# Mutating an antibody Fv against UPF0235 protein B5V00_15990

The target is the bacterial UPF0235 protein B5V00_15990: MPCLQSTADGVVLAILVQPRASRNQLVGMQGNELKVRLTSPPVEGAANKLCGRFFSKLFGIARGQVELIAGDKSRHKRLLLHGVSESDARRVLSEYLPSDS

Starting Fv, with heavy (HC) and light (LC) chains each numbered sequentially: VH: QVQLQQSGPRLVRPSQTLSLTCAISGDSVSSSNVVWSWIRQSPSRGLEWLGRTLYKSEWQNDYAVSVKSRITVNPDTSRNQFTLQLNSVTPEDTALYYCARLDRSSPYTLSAYFAYWGQGTLVTVSS VL: QSALTQPASVSGSPGQSITISCTGTSSDVELDGDVNWYQQHPDKAPKVLLYEVSKRPSGVSSRFSGSKSGNTASLTISGLQAEDQADYHCSSALNHATVVFGGGTKLTVL

Predicted complex (target, then binder):
């Protein structure tokens, strides 16, 4: 899954954020990024906070385990999910992505 | 219309394995975008989610932390059913057991609810 | 102990409105997502009453409404009727797989 990269500390998730949505949801892959719609206004910092809440809940980890490592002021963000393996992240994300059939 | 029909023993002795079956009509256990679940209910704990199975390119299973070491949920595509197996039961496992189908309100969202429920099976664990 | 807190019981008279609350018990179990409500009559399986906080499945009376403010969701039943006497359960997702239920509320119609 091209949006995931294993590291010693966990897995890095590459995302593309679409703000001002009616609800939080995973949209699908766009290139090598996971596209996510968020309810935050298009104000710097609001999307970052909501990313932390959304992904920590999705993966069942504490908010402090979701670290924004790139893209503070960009819709293209990278999140380090501390203590999450690439295989577990792939399993969780695959439930919410379109199936081949 | 979708219907879930439960079967299995009502009395199980401590240390034995509790086994229940949920037979599905009007749908397939391998249907995409739904999740097949087991839930139990007792006066002391209320409704308690136990675990699930779903097919998404492959079979996936998830279990509640409280029973994770003792539980297995197995789909059976040939009989169109799924089973609950709970090992090493104690009297604390006495409960009304339900199977249920979790439906997503829309694709690609965490929003989901238990749309269909089996009739319930009261299982007593005692000597 | 449930991660979602509901009153153990509520009561009302026919024609009145009543409200049942459902509150997350810690910052890690916040109602920042969707909340579902289930109605359960004696000796029957639960039946979905509301989903996504306030949406009603086909066949559910408009007398049932839902809302959420902060960490508390509310189920409101207007025009209370005798057949509304039942147990009511809230639920929310804890993560991608796990669902948590409130302790349940017994509604008595006087």
């Amino acid at each position: 899954m091209p949006c995931l990269q294993s590291t010693a500390d966990g897995v890095v998730l590459a995302i593309l954020v679409q703000p001002r949505a009616s609800r939080n949801q995973l949209v699908g892959m766009q290139g090598n990024e996971l596209k996510v719609r968020l309810t935050s206004p298009p104000v710097e910092g609001a999307a970052n906070k909501l990313c932390g809440r959304f992904f920590s809940k999705l993966f069942g980890i504490a908010r402090g385990q979701v670290e924004l490592i790139a893209g503070d002021k960009s819709r293209h963000k990278r999140l380090l999910l501390h203590g999450v393996s690439e295989s577990d992240a792939r399993r969780v994300l695959s439930e919410y992505l379109p199936s081949d059939s | 219309q979708v219907q879930l029909q439960q079967s299995g023993p009502r009395l199980v002795r401590p240390s034995q394995t509790l086994s229940l079956t949920c037979a599905i009509s009007g749908d397939s256990v391998s249907s995409s975008n739904v999740v097949w679940s087991w839930i139990r209910q007792s006066p002391s704990r209320g409704l308690e989610w136990l675990g699930r199975t779903l097919y998404k390119s492959e079979w996936q299973n998830d279990y509640a932390v409280s029973v994770k070491s003792r539980i297995t949920v197995n789909p059976d595509t040939s009989r169109n059913q799924f089973t609950l197996q709970l090992n090493s039961v104690t009297p604390e496992d006495t409960a009304l057991y339900y199977c249920a189908r979790l439906d997503r309100s829309s694709p690609y969202t965490l929003s989901a609810y238990f749309a269909y429920w089996g009739q319930g099976t009261l299982v007593t664990v005692s000597s | 102990q449930s991660a979602l807190t509901q009153p153990a019981s509520v009561s009302g008279s026919p024609g009145q409105s009543i409200t049942i609350s459902c509150t997350g018990t810690s910052s890690d179990v916040e109602l920042d997502g969707d909340v579902n409500w289930y109605q359960q009559h004696p000796d029957k399986a639960p039946k979905v009453l509301l989903y996504e906080v306030s949406k009603r499945p086909s066949g559910v009376s408009s007398r049932f409404s839902g809302s959420k403010s902060g960490n508390t969701a509310s189920l409101t039943i207007s025009g209370l009727q005798a057949e509304d006497q039942a147990d009511y359960h809230c639920s929310s997702a804890l993560n991608h797989a796990t669902v948590v239920f409130g302790g349940g509320t017994k509604l008595t119609v006087l």

All structures and effects here are computed predictions, not lab measurements.

## 1. HC Q60→D

HC Q60, in CDR-H2, rests against target R91 and hydrogen-bonds to target S94. In this variant, Q60→D is predicted to render the binder far less sticky toward the target.

The aspartate cannot be placed reliably, so no contacts explain the drop. One possibility is that its negative charge sits poorly near target E95. The starting design remains the current lead.

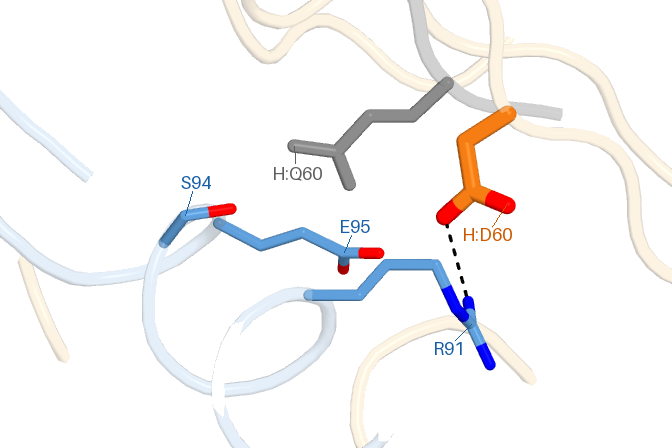
HC Q60→D, with the old side chain gray, the new one orange, and target R91, S94 and E95 blue. Only one of the repeated predictions is pictured each time, with dashes for its possible hydrogen bonds; only those that persist from model to model count as bonds in the text.

## 2. HC R104→I

HC R104, in CDR-H3, forms a salt bridge with target E95 and leans on target Y96. Basically, R104→I pushes predicted binding sharply downward.

Isoleucine only grazes E95, and HC Q60 loses its hydrogen bond to target S94. The short, uncharged side chain probably cannot replace arginine's charge or reach. The mutation is dropped.

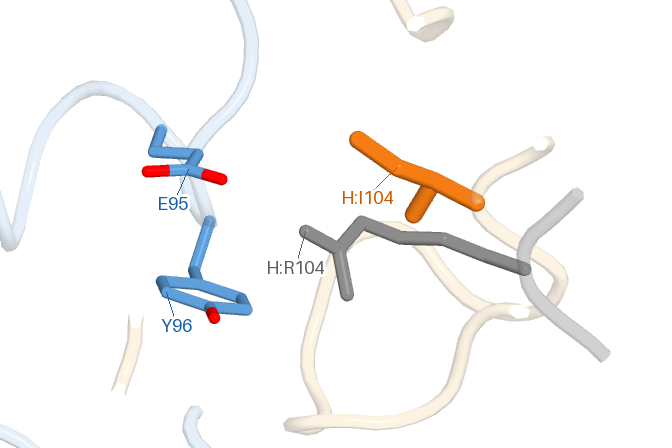
HC R104→I with target E95 and Y96.

## 3. LC A93→R

LC A93, in CDR-L3, hydrogen-bonds through its backbone to target K57. Applied to this binder, A93→R is predicted to be beneficial for binding.

Arginine keeps that bond, while LC E30 settles against target R53 and LC D32 against target K57. With no new contact from the arginine itself, the gain may come indirectly, from steadying the acidic CDR-L1. This variant becomes the current lead.

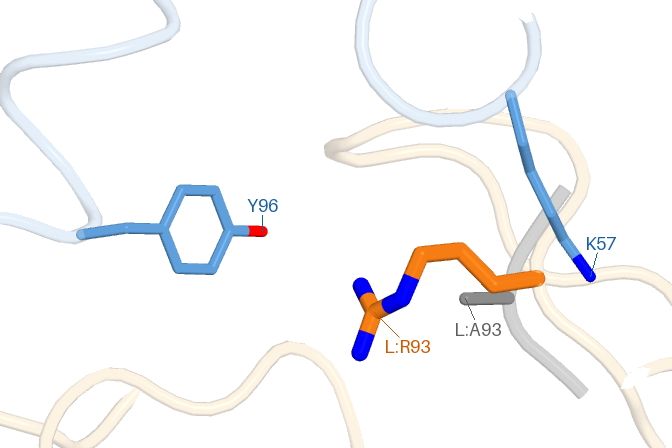
LC A93→R with target K57 and Y96.

## 4. HC Q60→S

In the current lead, HC Q60 hydrogen-bonds to target S94. Assuming the binder acquires Q60→S, the complex is expected to be about as stable as before.

Serine instead touches and hydrogen-bonds to target R91, and the recently gained CDR-L1 packing disappears. Glutamine appears dispensable, which suggests that aspartate's problem is charge rather than shortness. The current lead is unchanged.

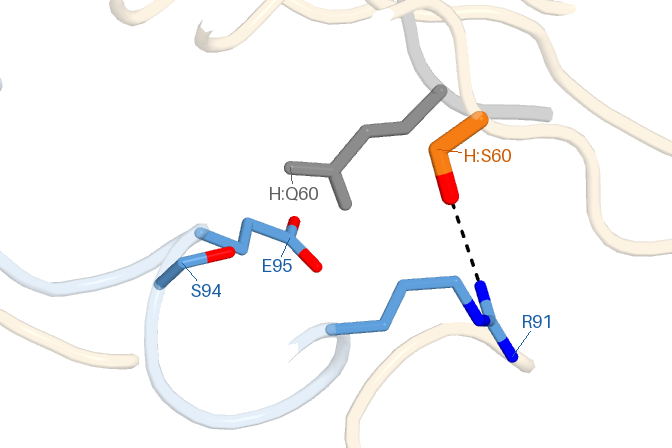
HC Q60→S with target R91, S94 and E95.

## 5. HC N61→Q

HC N61, in CDR-H2, only brushes target R91. The model says N61→Q leaves the interface about as strong as it was.

Glutamine is just as peripheral. HC R104 gains a hydrogen bond to the backbone of target E95, while HC Q60 loses its bond and CDR-L1 loses some packing. Position 61 probably lies too far out to matter much, and the mutation is not kept.

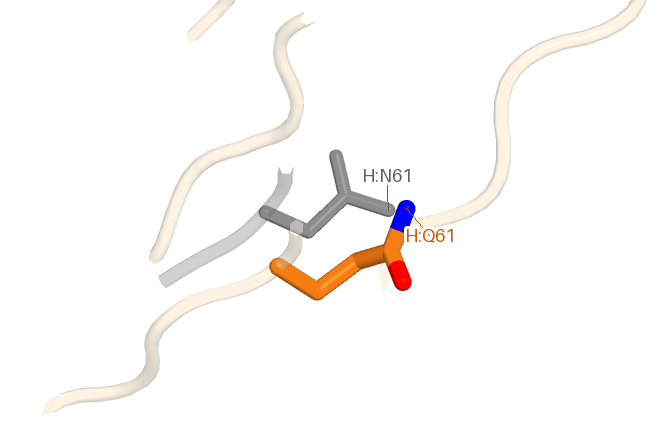
HC N61→Q, with no target residue close enough to be drawn.

## 6. LC H96→E

LC H96, in CDR-L3, nestles against target L58, V92 and Y96, and its backbone hydrogen-bonds to L58 and Y96. Here, H96→E renders the modelled binder much less sticky toward the target.

No trustworthy placement emerges, so the cause is uncertain. A long, charged side chain plausibly suits this largely hydrophobic patch worse than a compact ring does. Histidine stays.

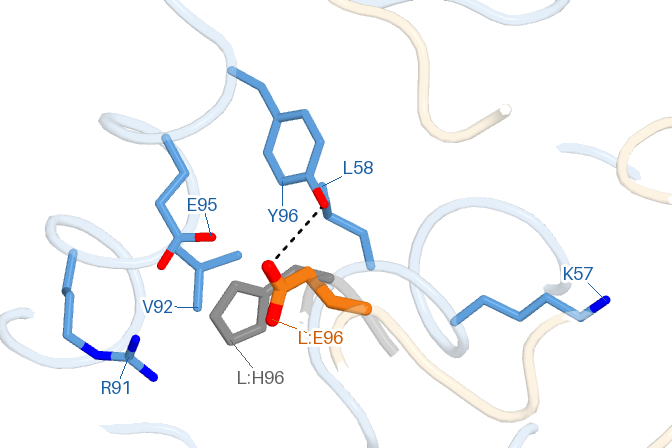
LC H96→E with target K57, L58, R91, V92, E95 and Y96.

## 7. HC N61→E + HC T109→F

HC N61 skims target R91, and HC T109, in CDR-H3, scarcely reaches target R23 and Y96. Taken together, the mutations move predicted binding essentially nowhere.

Glutamate remains marginal, while phenylalanine fits against target F54, L58 and Y96. However, LC H96 loses its packing with target L58, and LC D32 its packing with target K57. The new ring may simply trade one set of contacts for another. Neither mutation is carried forward.

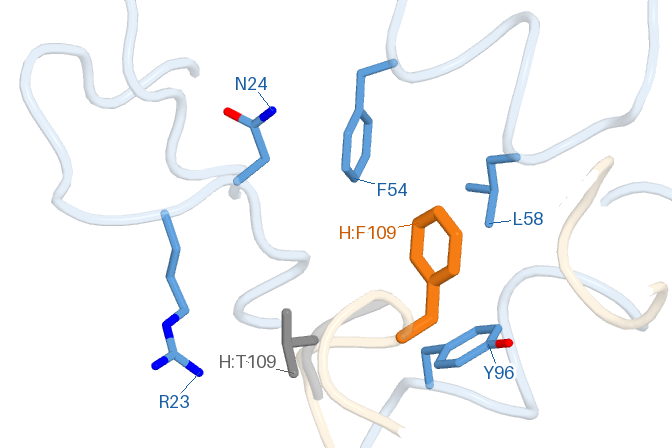
HC T109→F with target R23, N24, F54, L58 and Y96.

## 8. LC D32→Q + LC L94→I

LC D32, in CDR-L1, lies against target K57 and forms a salt bridge with it, whereas LC L94, in CDR-L3, hardly meets that lysine. In this binder, the pair is predicted to be roughly neutral for binding.

Glutamine stays against K57 and hydrogen-bonds to the backbone of target R53, and isoleucine remains peripheral. LC D34 now bridges to K57 and LC S92 hydrogen-bonds to it, so neighbours may cover for the missing charge. The current lead stands.

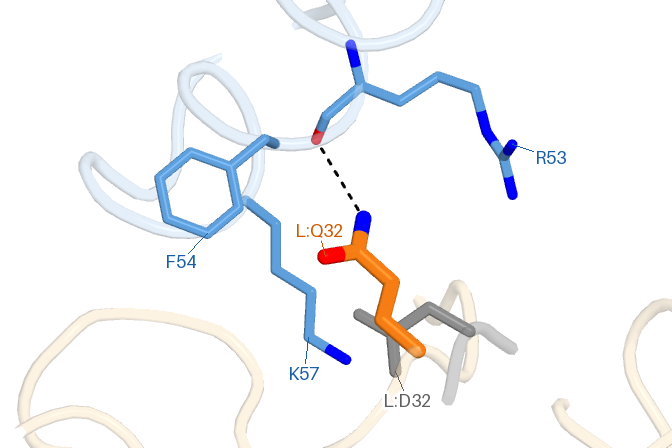
LC D32→Q with target R53, F54 and K57.

## 9. LC H96→K

LC H96 occupies the patch formed by target L58, V92 and Y96. If the binder acquires H96→K, the complex is expected to be far less stable.

Lysine still touches the patch and even forms a salt bridge with target E95. Its backbone, however, bonds to target K57 instead of L58 and Y96. A long, charged side chain may pull the loop out of register, costing more than the bridge returns. The variant is set aside.

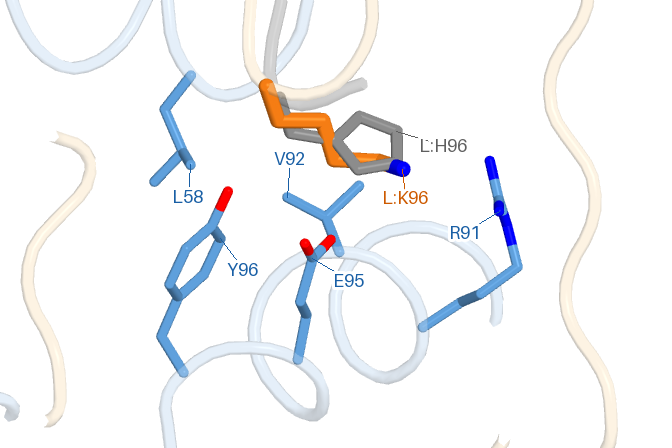
LC H96→K with target L58, R91, V92, E95 and Y96.

## 10. HC L110→Y + LC H96→F

HC L110, in CDR-H3, contacts target F54, L58 and Y96, while LC H96 meets target L58, V92 and Y96. The model says this pair weakens the interface.

Tyrosine loses F54, whereas phenylalanine keeps histidine's contacts and adds target R91. Some CDR-L1 packing also goes, as does a hydrogen bond from HC K56 to target E95. Tyrosine may be too bulky for its site, but the mutations' effects cannot be separated. Both are dropped.

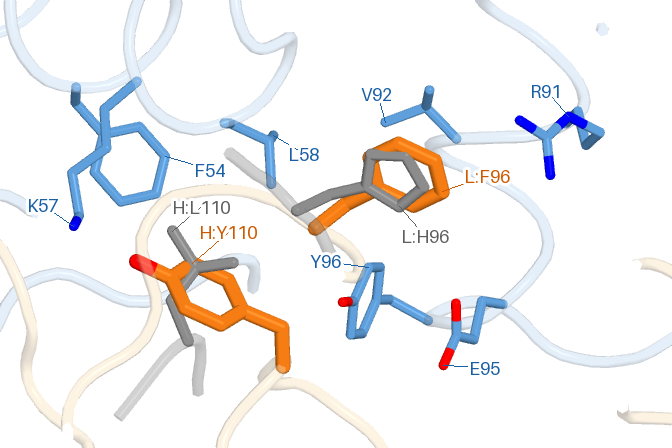
HC L110→Y + LC H96→F with target F54, K57, L58, R91, V92, E95 and Y96.

## 11. LC E30→D + LC S92→D

LC E30, in CDR-L1, forms salt bridges with target R53 and R63, and LC S92, in CDR-L3, lightly touches target K57. Overall, the pair pushes computed binding neither up nor down to any clear degree.

LC D30 retains the bridges and LC D92 adds one to K57, while HC Q60 loses its bond to target S94. Because LC D32 already pairs with K57, another acid there probably adds little. Neither mutation is kept.

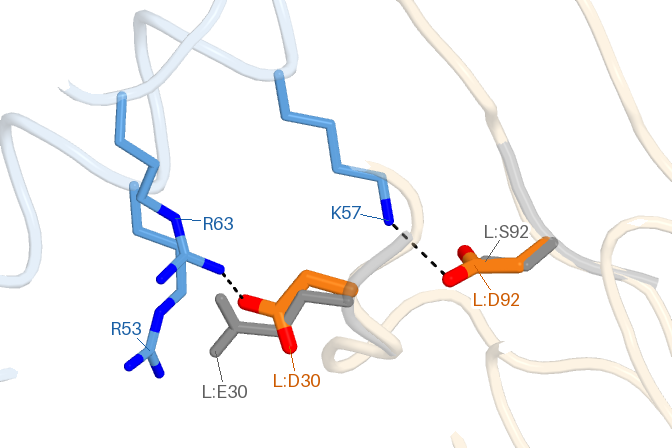
LC E30→D + LC S92→D with target R53, K57 and R63.

## 12. HC K56→H

HC K56, in CDR-H2, hydrogen-bonds to the backbone of target E95 and L97. Applied to the current lead, K56→H is predicted to benefit binding.

Histidine bonds to the backbone of target S94 and L97 and lies against E95. The more rigid ring may fit this stretch better, outweighing contacts lost by HC Q60, R104 and L110. This variant, which also carries LC A93→R, becomes the current lead.

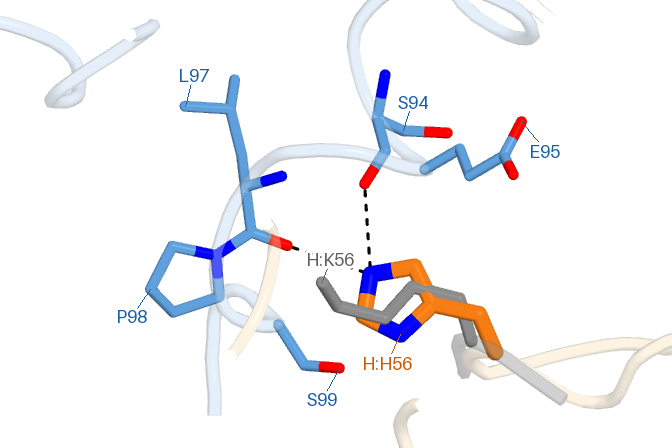
HC K56→H with target S94, E95, L97, P98 and S99.

## 13. HC P107→D + LC G33→D

Neither HC P107, in CDR-H3, nor LC G33, in CDR-L1, contacts the target consistently. Assuming the binder acquires both aspartates, the complex is expected to be more stable.

The backbone of HC D107 hydrogen-bonds to target Q25, and LC D33 forms a salt bridge with target R23. Among other shifts, HC E58 gains a bridge to target R90 and HC Y108 leaves target Y96 and L97. Better pairing with the target's arginines is a likely contributor, though neither mutation can be credited alone. Both join the current lead.

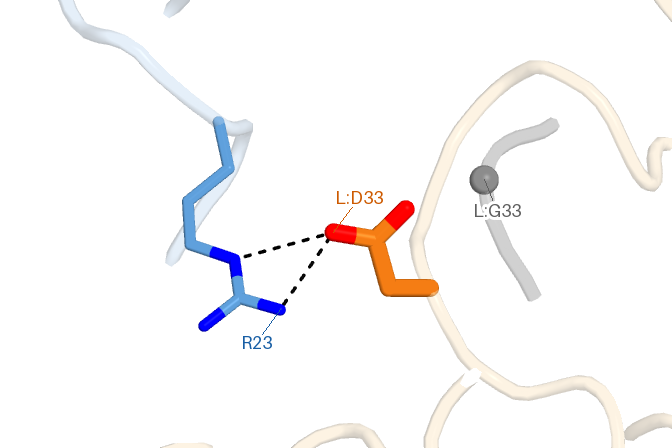
LC G33→D with target R23.

## 14. HC S57→N

HC S57, in CDR-H2, has no lasting target contact in the current lead. The model says S57→N leaves the interface essentially intact.

Asparagine finds no steady partner either, which probably explains the lack of effect. Serine is retained.

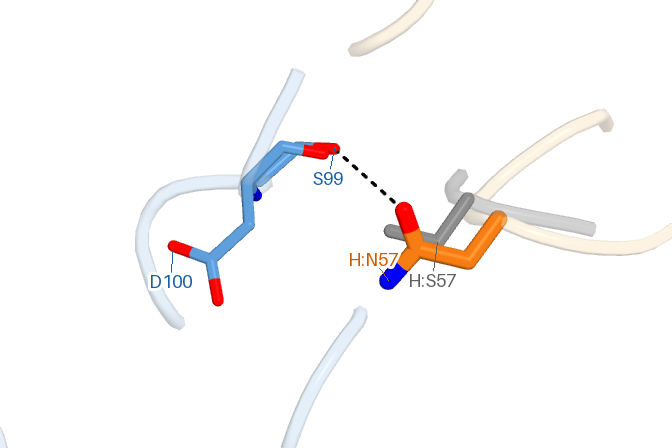
HC S57→N with target S99 and D100.

## 15. HC D107→Y

HC D107 hydrogen-bonds through its backbone to target Q25. In this prediction, D107→Y renders the binder less sticky toward the target.

Tyrosine lies against target L97 and P98 instead. Its neighbour HC Y108 loses contact with target R23 and N24, and the bridge from HC E58 to target R90 breaks. The large ring seems to draw CDR-H3 away from a more favorable arrangement. Aspartate stays.

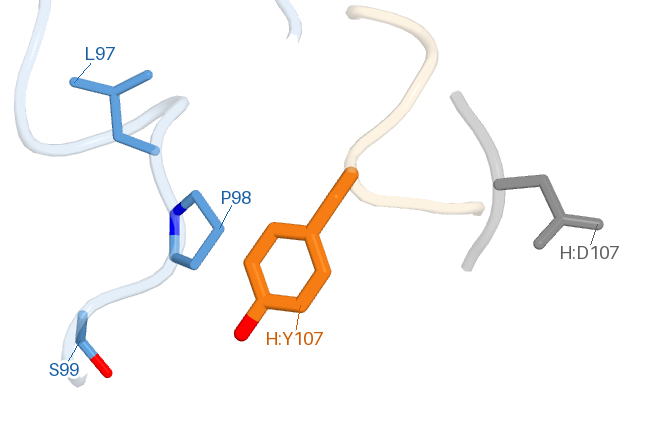
HC D107→Y, with the old binder laid onto the new pose, beside target L97, P98 and S99.

## 16. LC D32→W + LC H96→D

LC D32 forms a salt bridge with target K57, and LC H96 sits against target L58, V92 and Y96. Basically, the pair leaves predicted binding about where it was.

Tryptophan spreads over target F54, K57 and L58. Aspartate loses the packing with Y96 and approaches the like-charged target E95, yet keeps the backbone bonds to L58 and Y96. Its shortness may preserve the loop's register, or tryptophan may offset a loss. Neither mutation is carried forward.

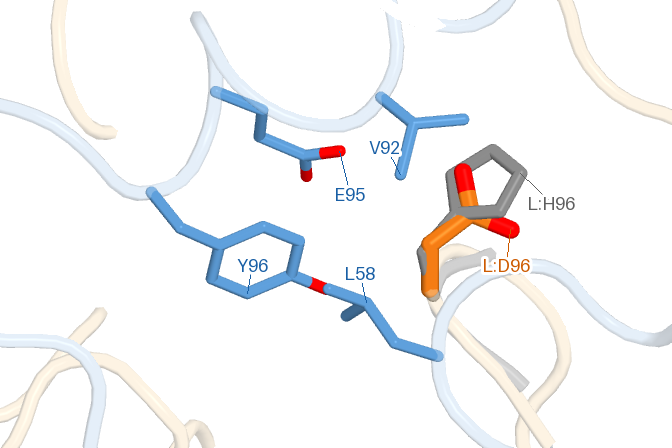
LC H96→D with target L58, V92, E95 and Y96.

## The final design and what the target wants

The best design carries HC K56→H + HC P107→D + LC G33→D + LC A93→R and is predicted to bind far better than the start.

Final sequence: VH: QVQLQQSGPRLVRPSQTLSLTCAISGDSVSSSNVVWSWIRQSPSRGLEWLGRTLYHSEWQNDYAVSVKSRITVNPDTSRNQFTLQLNSVTPEDTALYYCARLDRSSDYTLSAYFAYWGQGTLVTVSS VL: QSALTQPASVSGSPGQSITISCTGTSSDVELDDDVNWYQQHPDKAPKVLLYEVSKRPSGVSSRFSGSKSGNTASLTISGLQAEDQADYHCSSRLNHATVVFGGGTKLTVL

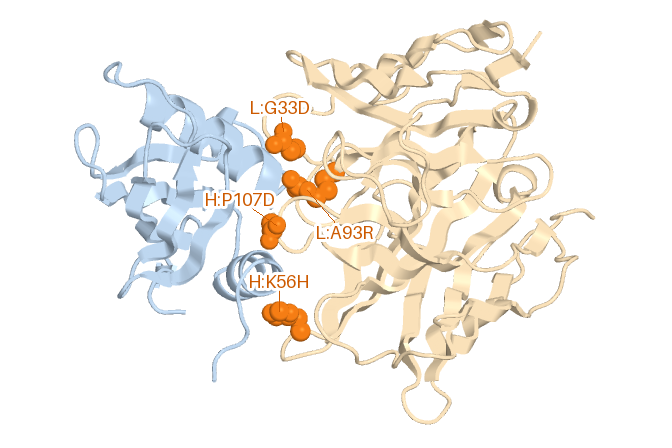
The final complex, with the target pale blue, the binder pale orange, and side chains that differ from the start as orange spheres.

The predictions favor a snug hydrophobic centre surrounded by complementary charges. HC L110 and LC H96 cover target F54, L58, V92 and Y96. Leucine and histidine suit these sites, and the backbone hydrogen bonds of LC H96 appear worth preserving. Target E95 calls for positive partners, supplied by HC R52 and R104, while histidine at HC 56 suits the backbone around target S94.

The target's basic residues are met by acids: R23 by LC D33 and E52, R53 by LC D28 and E30, K57 by LC D32, R90 by HC E58, and R91 by HC D62. Aspartate is favored over tyrosine at HC 107, and arginine over alanine at LC 93, although direct contacts do not explain the latter.

The predictions argue against aspartate at HC 60, isoleucine at HC 104, long charged side chains at LC 96, and tyrosine at HC 110 combined with phenylalanine at LC 96. Extra contacts with target residues that are already engaged bring little predicted gain.